# Reading an Antibody Interface with a WG Repeat Protein

How can an antibody grip a surface that mixes flexible, positively charged lysines with aromatic rings, small nonpolar side chains and exposed backbone? Burying nonpolar atoms is favorable, but each polar group taken out of water needs a new partner. This is the problem posed by a site on a WG repeat-containing protein from Flavobacteriia.

Target sequence: MKKYLLLLLLSVSLNGMAQEKNHYKKVFNYGEYKTDWALVQNITGTYGFINKEGKEVVPAIYLKIYPFETHKNKKYALIKNVAGAYGFIDENGQEAVKAIYWKKEEATQQLTMLTKK

Starting antibody Fv: VH: EVQLVQSGAEVKKPGESLKISCKGSGYTLDQQIIGWVRQMPGKGLEWMGIIDLDDSFSRYSPSFQGQVTISADKSITTAYLQWSSLKASDTAMYYCARRGVKEPNPFAYWGQGTLVTVSS VL: DIVMTQTPLSSPVTLGQPASISCRSSQSLVEGNGQTYLSWLQQRPGQPPRLLIYKVSNRASGVPDRFSGSGAGTDFTLKISRVEAEDVGVYYCMQATQLPYTFGGGTKVEIK

In silico complex, binder last:
Amino acid sequence: MKKYLLLLLLSVSLNGMAQEKNHYKKVFNYGEYKTDWALVQNITGTYGFINKEGKEVVPAIYLKIYPFETHKNKKYALIKNVAGAYGFIDENGQEAVKAIYWKKEEATQQLTMLTKK
Amino acid sequence: EVQLVQSGAEVKKPGESLKISCKGSGYTLDQQIIGWVRQMPGKGLEWMGIIDLDDSFSRYSPSFQGQVTISADKSITTAYLQWSSLKASDTAMYYCARRGVKEPNPFAYWGQGTLVTVSS
Amino acid sequence: DIVMTQTPLSSPVTLGQPASISCRSSQSLVEGNGQTYLSWLQQRPGQPPRLLIYKVSNRASGVPDRFSGSGAGTDFTLKISRVEAEDVGVYYCMQATQLPYTFGGGTKVEIK
């Protein structure tokens, strides 16, 4: 599925989900990125994730979160923080590659080194 | 080496539209975050918003959401700030700024400013 | 929004004497990656702002070593060890840890 087009179209379908605590500009459908997670967008336009209990599993602080992709049998998502730095989050919502790299390729190289171990 | 050159000063009347530009050189605008900053006469700096050319979407300060449009044309390395209907309170200096080449710092380079005067 | 509070509003200084400018944020500027995106800008009269200090304490290219930044968490300081005539202007702190980006209100440095 082409995730950006689908996510853009889904950003208007909030009627089927209760907005968690009314803190978010948008709450997307669960399962589009990862089972049991919903992408959320805060009022200033940055992204994070909540789980089905409504808890933030990824803080809504990222300028962009890319789709999860498989690297050596584990899934990671590229992230870009508001300073423009790239990193990766894992399936627990933790920065497996810290968002300190200026180019996507640099962050990807770090992920490759991490997954060799 | 990195330069941001803004369009010239503007004198406008309330209700008129305006689009000012910020042209970069030394690097392409792709993979860049370009921001716009307002400085009202005698006042401090106010962040208006950014455009991230990676996703081509603009993000705005809540104070400026719906007041301006931020856009870019990658083919000529230019970012824009645009009003559909100017108000006298839009009289200000407008700066563009962009991220550094080696460090993620969104305001490493600044344009020279564009003075916009809106008066009846 | 993160509110950035600068003091003093005005700092008249004798040439060759130090100046110290304080910036306080309404919440911690330390990101989960351990970085603190706190910057200092200088705006000389009639000129655009220019970057002086990024990530708390790193001097931008071409910035003299009489400028230094320090701080952590919510409290940050810009120091000018010996003020020169060319240092006259307004100094702003700013945070780029989250949107919206926010500036301090500015501190005017002037020669008395």

All structures and outcomes here are computed, and none comes from an experiment. Numbering runs sequentially along each chain. Antibody residues carry the prefix VH or VL, and residues without one belong to the target. Each round is compared with the parent, the best design so far.

## VH loops around target A83

Round 1. VH I33 lightly brushes L63, K80, V82, A83 and G84. What does VH I33V do?

Prediction: Computed binding goes down, and the parent stays. The model cannot place this variant reliably. Valine is one carbon smaller, so it may leave a gap beneath these target residues.

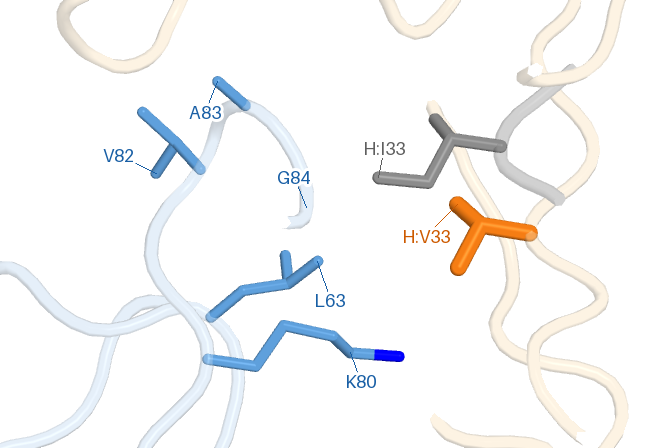
VH I33V near L63, K80, V82, A83 and G84, with the old side chain gray, the new one orange and target residues blue. The close-ups each come from a single predicted structure, whose polar contacts are dashed; the description keeps to bonds found in a majority of the models.

Round 2. VH N105, in CDR-H3, grazes A83. How does VH N105V fare?

Prediction: The modelled interface improves, and the mutation is kept. Valine makes no lasting target contact, but VH P106 replaces VH P104 against A83, and VH D54 gains a salt bridge to K80. The branched side chain probably acts indirectly, by shaping the loop.

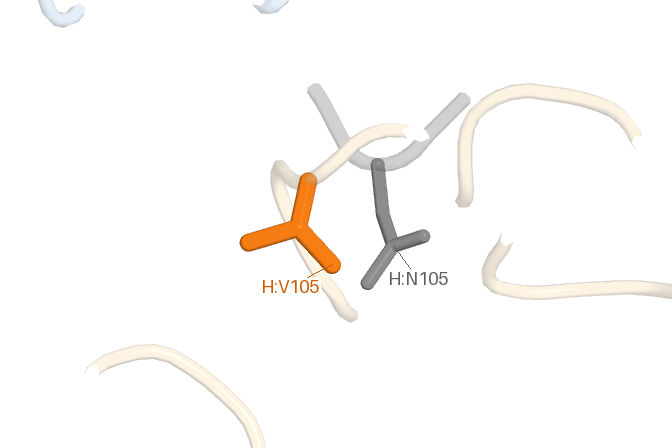
VH N105V, with no target residue close enough to draw.

Round 3. VH P106 now rests against A83. What follows from VH P106G?

Prediction: The variant is far less likely to bind, by the model, and is dropped. No reliable pose emerges. Glycine removes both a nonpolar ring and its restraint on the backbone, and either loss could matter.

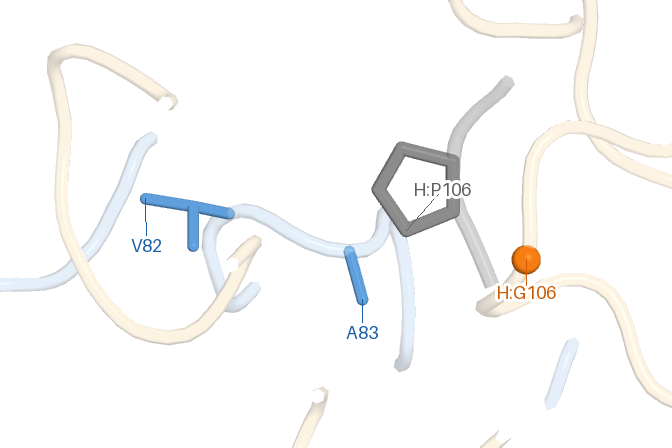
VH P106G, laid onto the parent's pose, beside V82 and A83.

## CDR-H2 and the VL tyrosines

Round 4. VH D54 forms a salt bridge with K80, while VH V101 skims W102. What is the effect of VH D54E + VH V101D?

Prediction: Computed binding is about the same, so the parent stays. The longer VH E54 pairs with K80 and K104 and hydrogen-bonds to Y66 and Y86, while the VH D101 backbone bonds to W102. The cost of stripping water from charged groups may offset these gains.

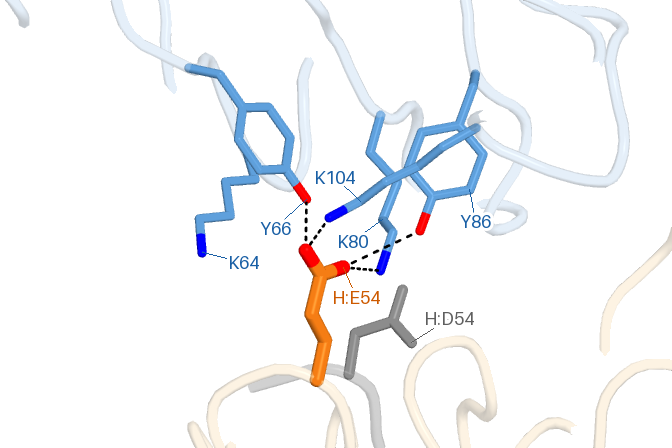
VH D54E among K64, Y66, K80, Y86 and K104.

Round 5. VH D52 also pairs with K80, and VL Y37, in CDR-L1, hydrogen-bonds to N81 and leans on A83. What happens with VH D52Y + VL Y37T?

Prediction: The modelled interface deteriorates sharply, and neither mutation is kept. The complex has no dependable pose. Losing the charge pair or the ring against A83 could be responsible, but this round cannot separate them.

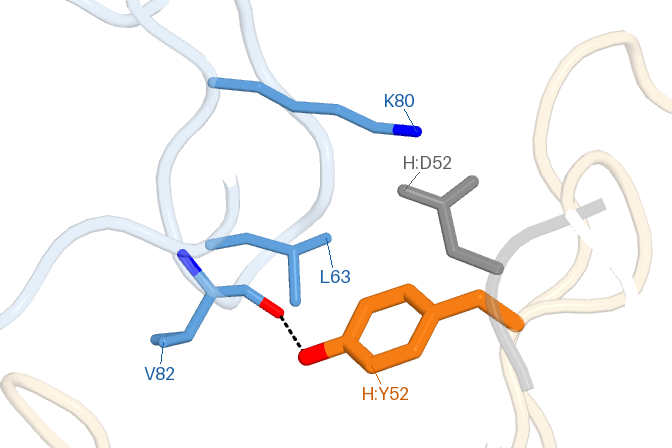
VH D52Y near L63, K80 and V82.

Round 6. VH D52 has its bridge to K80, whereas VH F57 has no stable target partner. How does VH D52R + VH F57I compare?

Prediction: Computed binding falls steeply, and the parent remains. The model finds no convincing placement. Arginine beside K80 would turn attraction into repulsion. Both replacements of VH D52 suggest that its acid matters, although neither is tested alone.

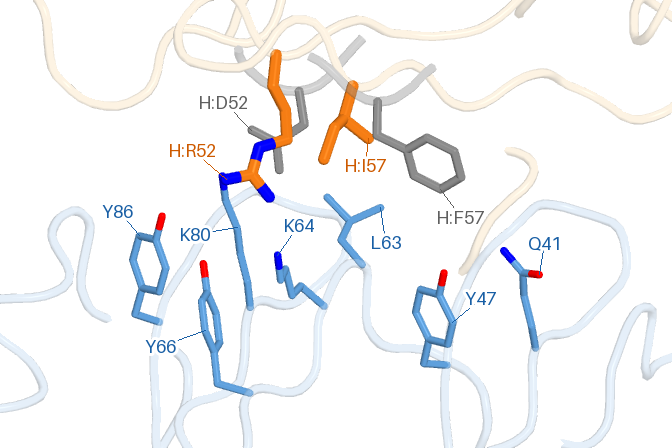
VH D52R + VH F57I, laid onto the parent's pose, near Q41, Y47, L63, K64 and K80.

Round 7. VH P106 and VL Y37 both lie against A83, and the tyrosine also bonds to N81. What comes of VH P106F + VL Y37F?

Prediction: Modelled binding is far weaker, and the pair is discarded. VH F106 makes no lasting contact, while VL F37 still meets A83 but lacks the hydroxyl for N81. Given round 3, losing proline is the likelier cause, though the hydroxyl may contribute.

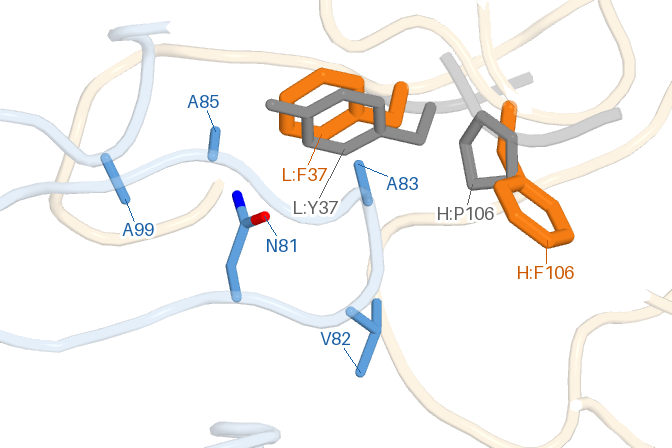
VH P106F + VL Y37F around N81, V82, A83, A85 and A99.

Round 8. VH F57 lacks a steady partner, while VL Y101, in CDR-L3, covers V82 and hydrogen-bonds to its backbone. What does VH F57E + VL Y101I do?

Prediction: Computed binding goes up, and this variant becomes the parent. Neither new side chain holds the target steadily, although VL N33 gains a bond to the G93 backbone. The contacts explain little here. An extra acid may suit the lysine-rich surface, but neither mutation can take sole credit.

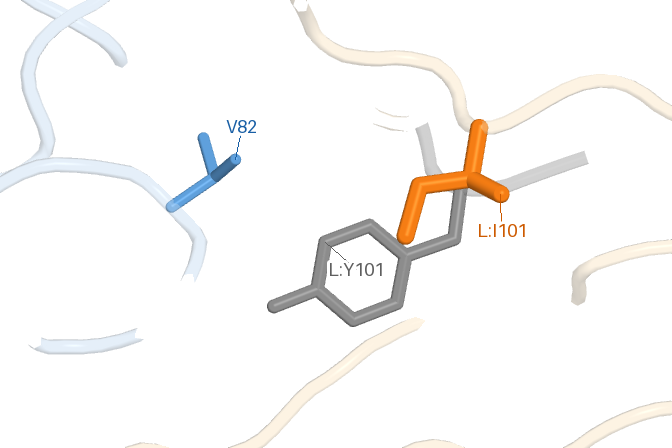
VL Y101I beside V82.

## The CDR1 loops and CDR-L3

Round 9. VL E31 has no regular target contact, and VL G34 just reaches I61, Y62 and E95. How does VL E31D + VL G34A fare?

Prediction: The design is more likely to bind, by the model, and both mutations carry forward. VL D31 remains unengaged and VL A34 only brushes I61. However, VL N33 now meets Q94 and bonds to the E95 backbone, and VH K102 replaces VH R99 against W102. A change in CDR-L1 shape is a plausible reason.

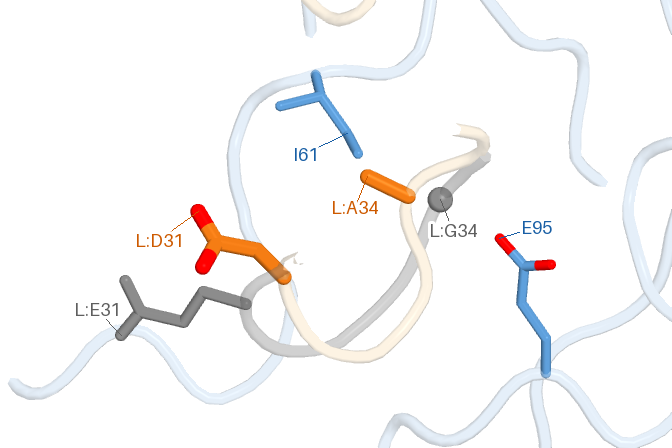
VL E31D + VL G34A near I61 and E95.

Round 10. VH Q31 grazes W102 and K103, and VL A96 grazes V82. What follows from VH Q31W + VL A96I?

Prediction: The modelled interface deteriorates badly, so the parent stays. The tryptophan finds no stable partner, and the isoleucine still only skims V82. VH R99 returns to W102 but loses a bond to the A83 backbone, while VH K102 leaves W102 and VL N33 leaves Q94. The added bulk may displace neighboring loops.

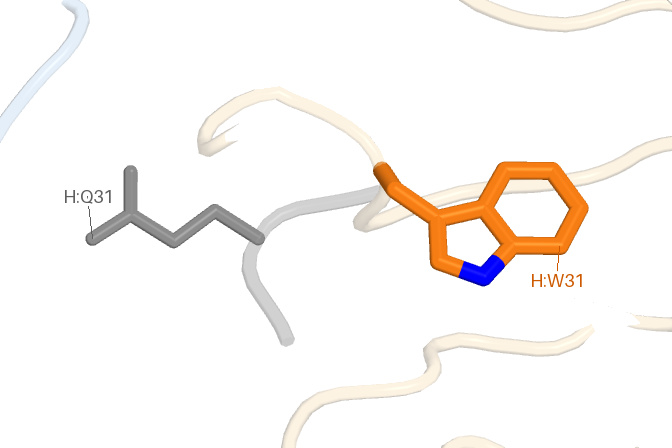
VH Q31W, with the parent laid onto the new pose and no target residue near enough to draw.

Round 11. Neither VL G32 nor VL I101 touches the target consistently. What happens with VL G32I + VL I101Y?

Prediction: Modelled binding is stronger, and both mutations enter the parent. VL I32 brushes I61, Y62 and E95, and the restored tyrosine bonds to the V82 backbone. The pose shifts, letting VH Q31 lie against Y86 and bond to E105 and the K104 backbone, while some VH contacts with T44, A83 and G84 disappear. The gain may come from the tyrosine hydroxyl, the new seating or both.

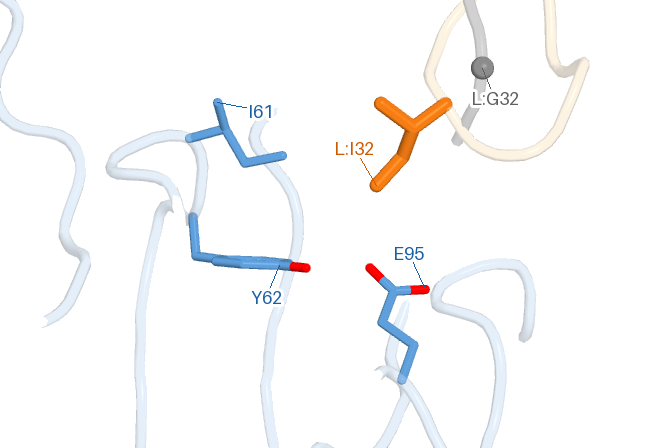
VL G32I near I61, Y62 and E95, with the parent laid onto the new pose.

## CDR-H3 and the VL loops facing W102, V82 and E95

Round 12. VH R99 lies against W102 and bonds to the backbones of G84 and W102, while VH V105 skims W102. What is the effect of VH R99G + VH V105S?

Prediction: Computed binding hardly changes, and the parent is retained. Both new residues only graze W102, and VH Q31 loses its recent contacts. Meanwhile VH I33 settles against L63 and VL Y37 bonds to N81, which may compensate.

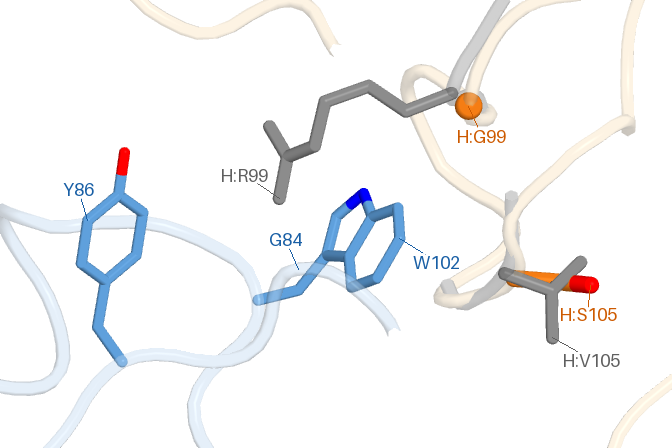
VH R99G + VH V105S near G84, Y86 and W102.

Round 13. VL T97 makes glancing contact with V82. What does VL T97A do?

Prediction: The modelled interface is about as good as before, and the mutation is not adopted. Alanine touches V82 just as lightly, suggesting that the threonine's hydroxyl and methyl groups add little.

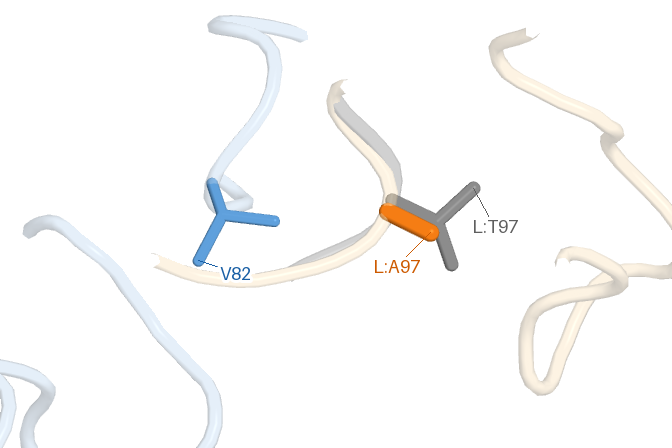
VL T97A beside V82.

Round 14. VL I32 sits loosely by I61, Y62 and E95. How does VL I32Q compare?

Prediction: The variant is about as likely to bind, by the model, and the parent stays. Glutamine's amide hydrogen-bonds to Y62 and E95, but VH D54 loses its bridge to K80. These changes may cancel, or the new bonds may simply replace bonds to water.

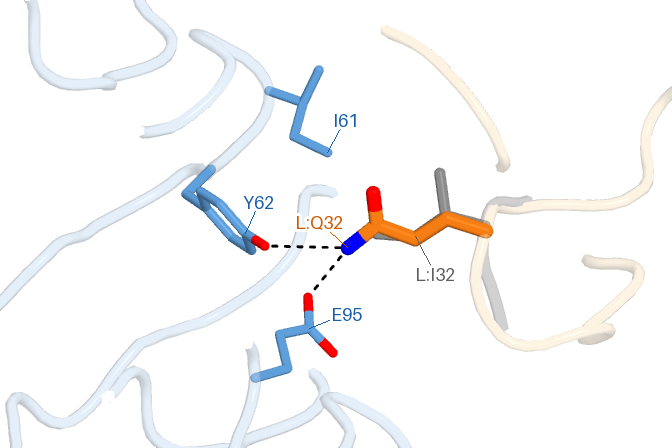
VL I32Q with I61, Y62 and E95.

Round 15. VL A96 brushes V82 and A83, and VL T97 brushes V82. What comes of VL A96T + VL T97R?

Prediction: Computed binding stays roughly level, and neither mutation is kept. Both positions retain their light contacts, while VL Y37 gains a bond to N81 and VL L99 meets T44. Threonine apparently fits, and the arginine may extend into solvent.

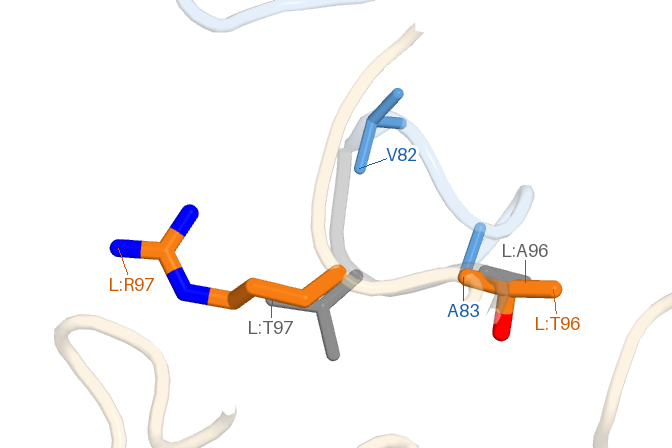
VL A96T + VL T97R near V82 and A83.

Round 16. The VH G100 backbone hydrogen-bonds to W102, which VH E103 touches faintly. What happens with VH G100A + VH E103P?

Prediction: Modelled binding is weaker, and the parent stands. Neither new residue keeps hold of the target, and added packing by VH I33, VH R99 and VH V101 does not make up the difference. Both mutations restrict the backbone, so either could disfavor the loop shape that bonds to W102.

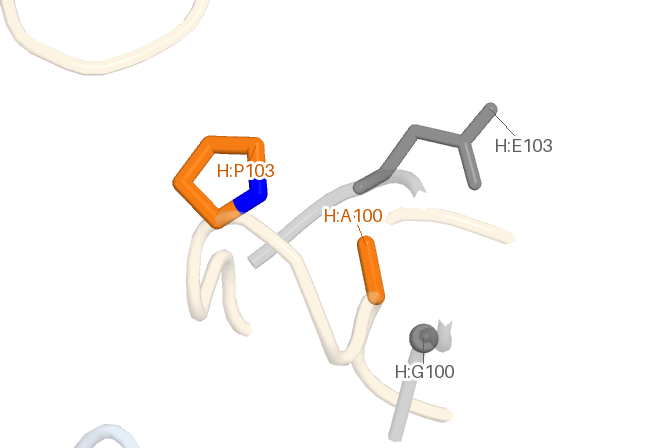
VH G100A + VH E103P, with no target residue within drawing range.

Round 17. VL Y37 rests on A83, and VL A96 skims V82 and A83. How does VL Y37W + VL A96S fare?

Prediction: Computed binding is essentially unchanged, so the pair is not carried forward. Tryptophan spreads across A83, A85 and W102, while serine keeps alanine's faint contacts. The tyrosine ring may already supply most of the useful packing.

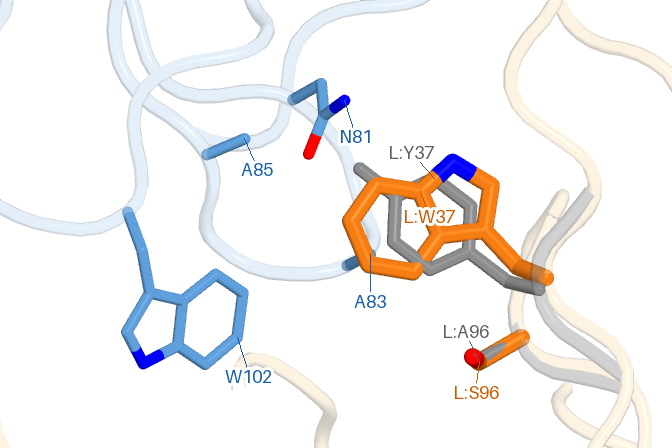
VL Y37W + VL A96S among N81, A83, A85 and W102.

## The whole interface

The best design overall comes from round 11, with predicted binding far stronger than at the start and a confidently modelled interface. It carries VH F57E + VH N105V + VL E31D + VL G32I + VL G34A, and VL Y101 is back to its starting identity.

Final sequences: VH: EVQLVQSGAEVKKPGESLKISCKGSGYTLDQQIIGWVRQMPGKGLEWMGIIDLDDSESRYSPSFQGQVTISADKSITTAYLQWSSLKASDTAMYYCARRGVKEPVPFAYWGQGTLVTVSS VL: DIVMTQTPLSSPVTLGQPASISCRSSQSLVDINAQTYLSWLQQRPGQPPRLLIYKVSNRASGVPDRFSGSGAGTDFTLKISRVEAEDVGVYYCMQATQLPYTFGGGTKVEIK

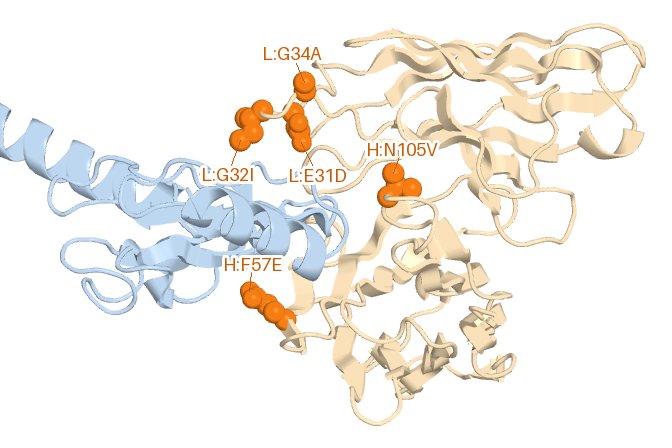
The final complex, with the target pale blue, the antibody pale orange and side chains that differ from the start as orange spheres.

## What the target surface wants

The predictions favor an acidic CDR-H2 opposite the lysines. In the final model, VH D52 and VH D54 pair with K80, VH D55 pairs with K64, and VH E57 hydrogen-bonds to Q41 and Y47. Nearby, VH I50 and VH R59 cover L63, and the arginine also bonds to target backbone.

Around V82 and A83, they favor rings and nonpolar side chains: proline at VH 106, an aromatic residue at VL 37, leucine at VL 99 and a backbone-bonding tyrosine at VL 101, though that tyrosine appears replaceable. Single mutations give the clearest support to VH P106, VH I33 and VH V105.

At W102, the model favors a CDR-H3 that preserves the VH G100 backbone bond, with VH P104 against the tryptophan. VL N33 and VL Q35 extend the interface over I100. VH R99 and VH Q31 add polar contacts, but these can be traded for others with little predicted change.

The predictions argue against removing VH P106 or shortening VH I33. Less certainly, because the mutations come in pairs, they also disfavor losing the acid at VH 52, stiffening VH 100 and VH 103 together, and adding bulk at both VH 31 and VL 96.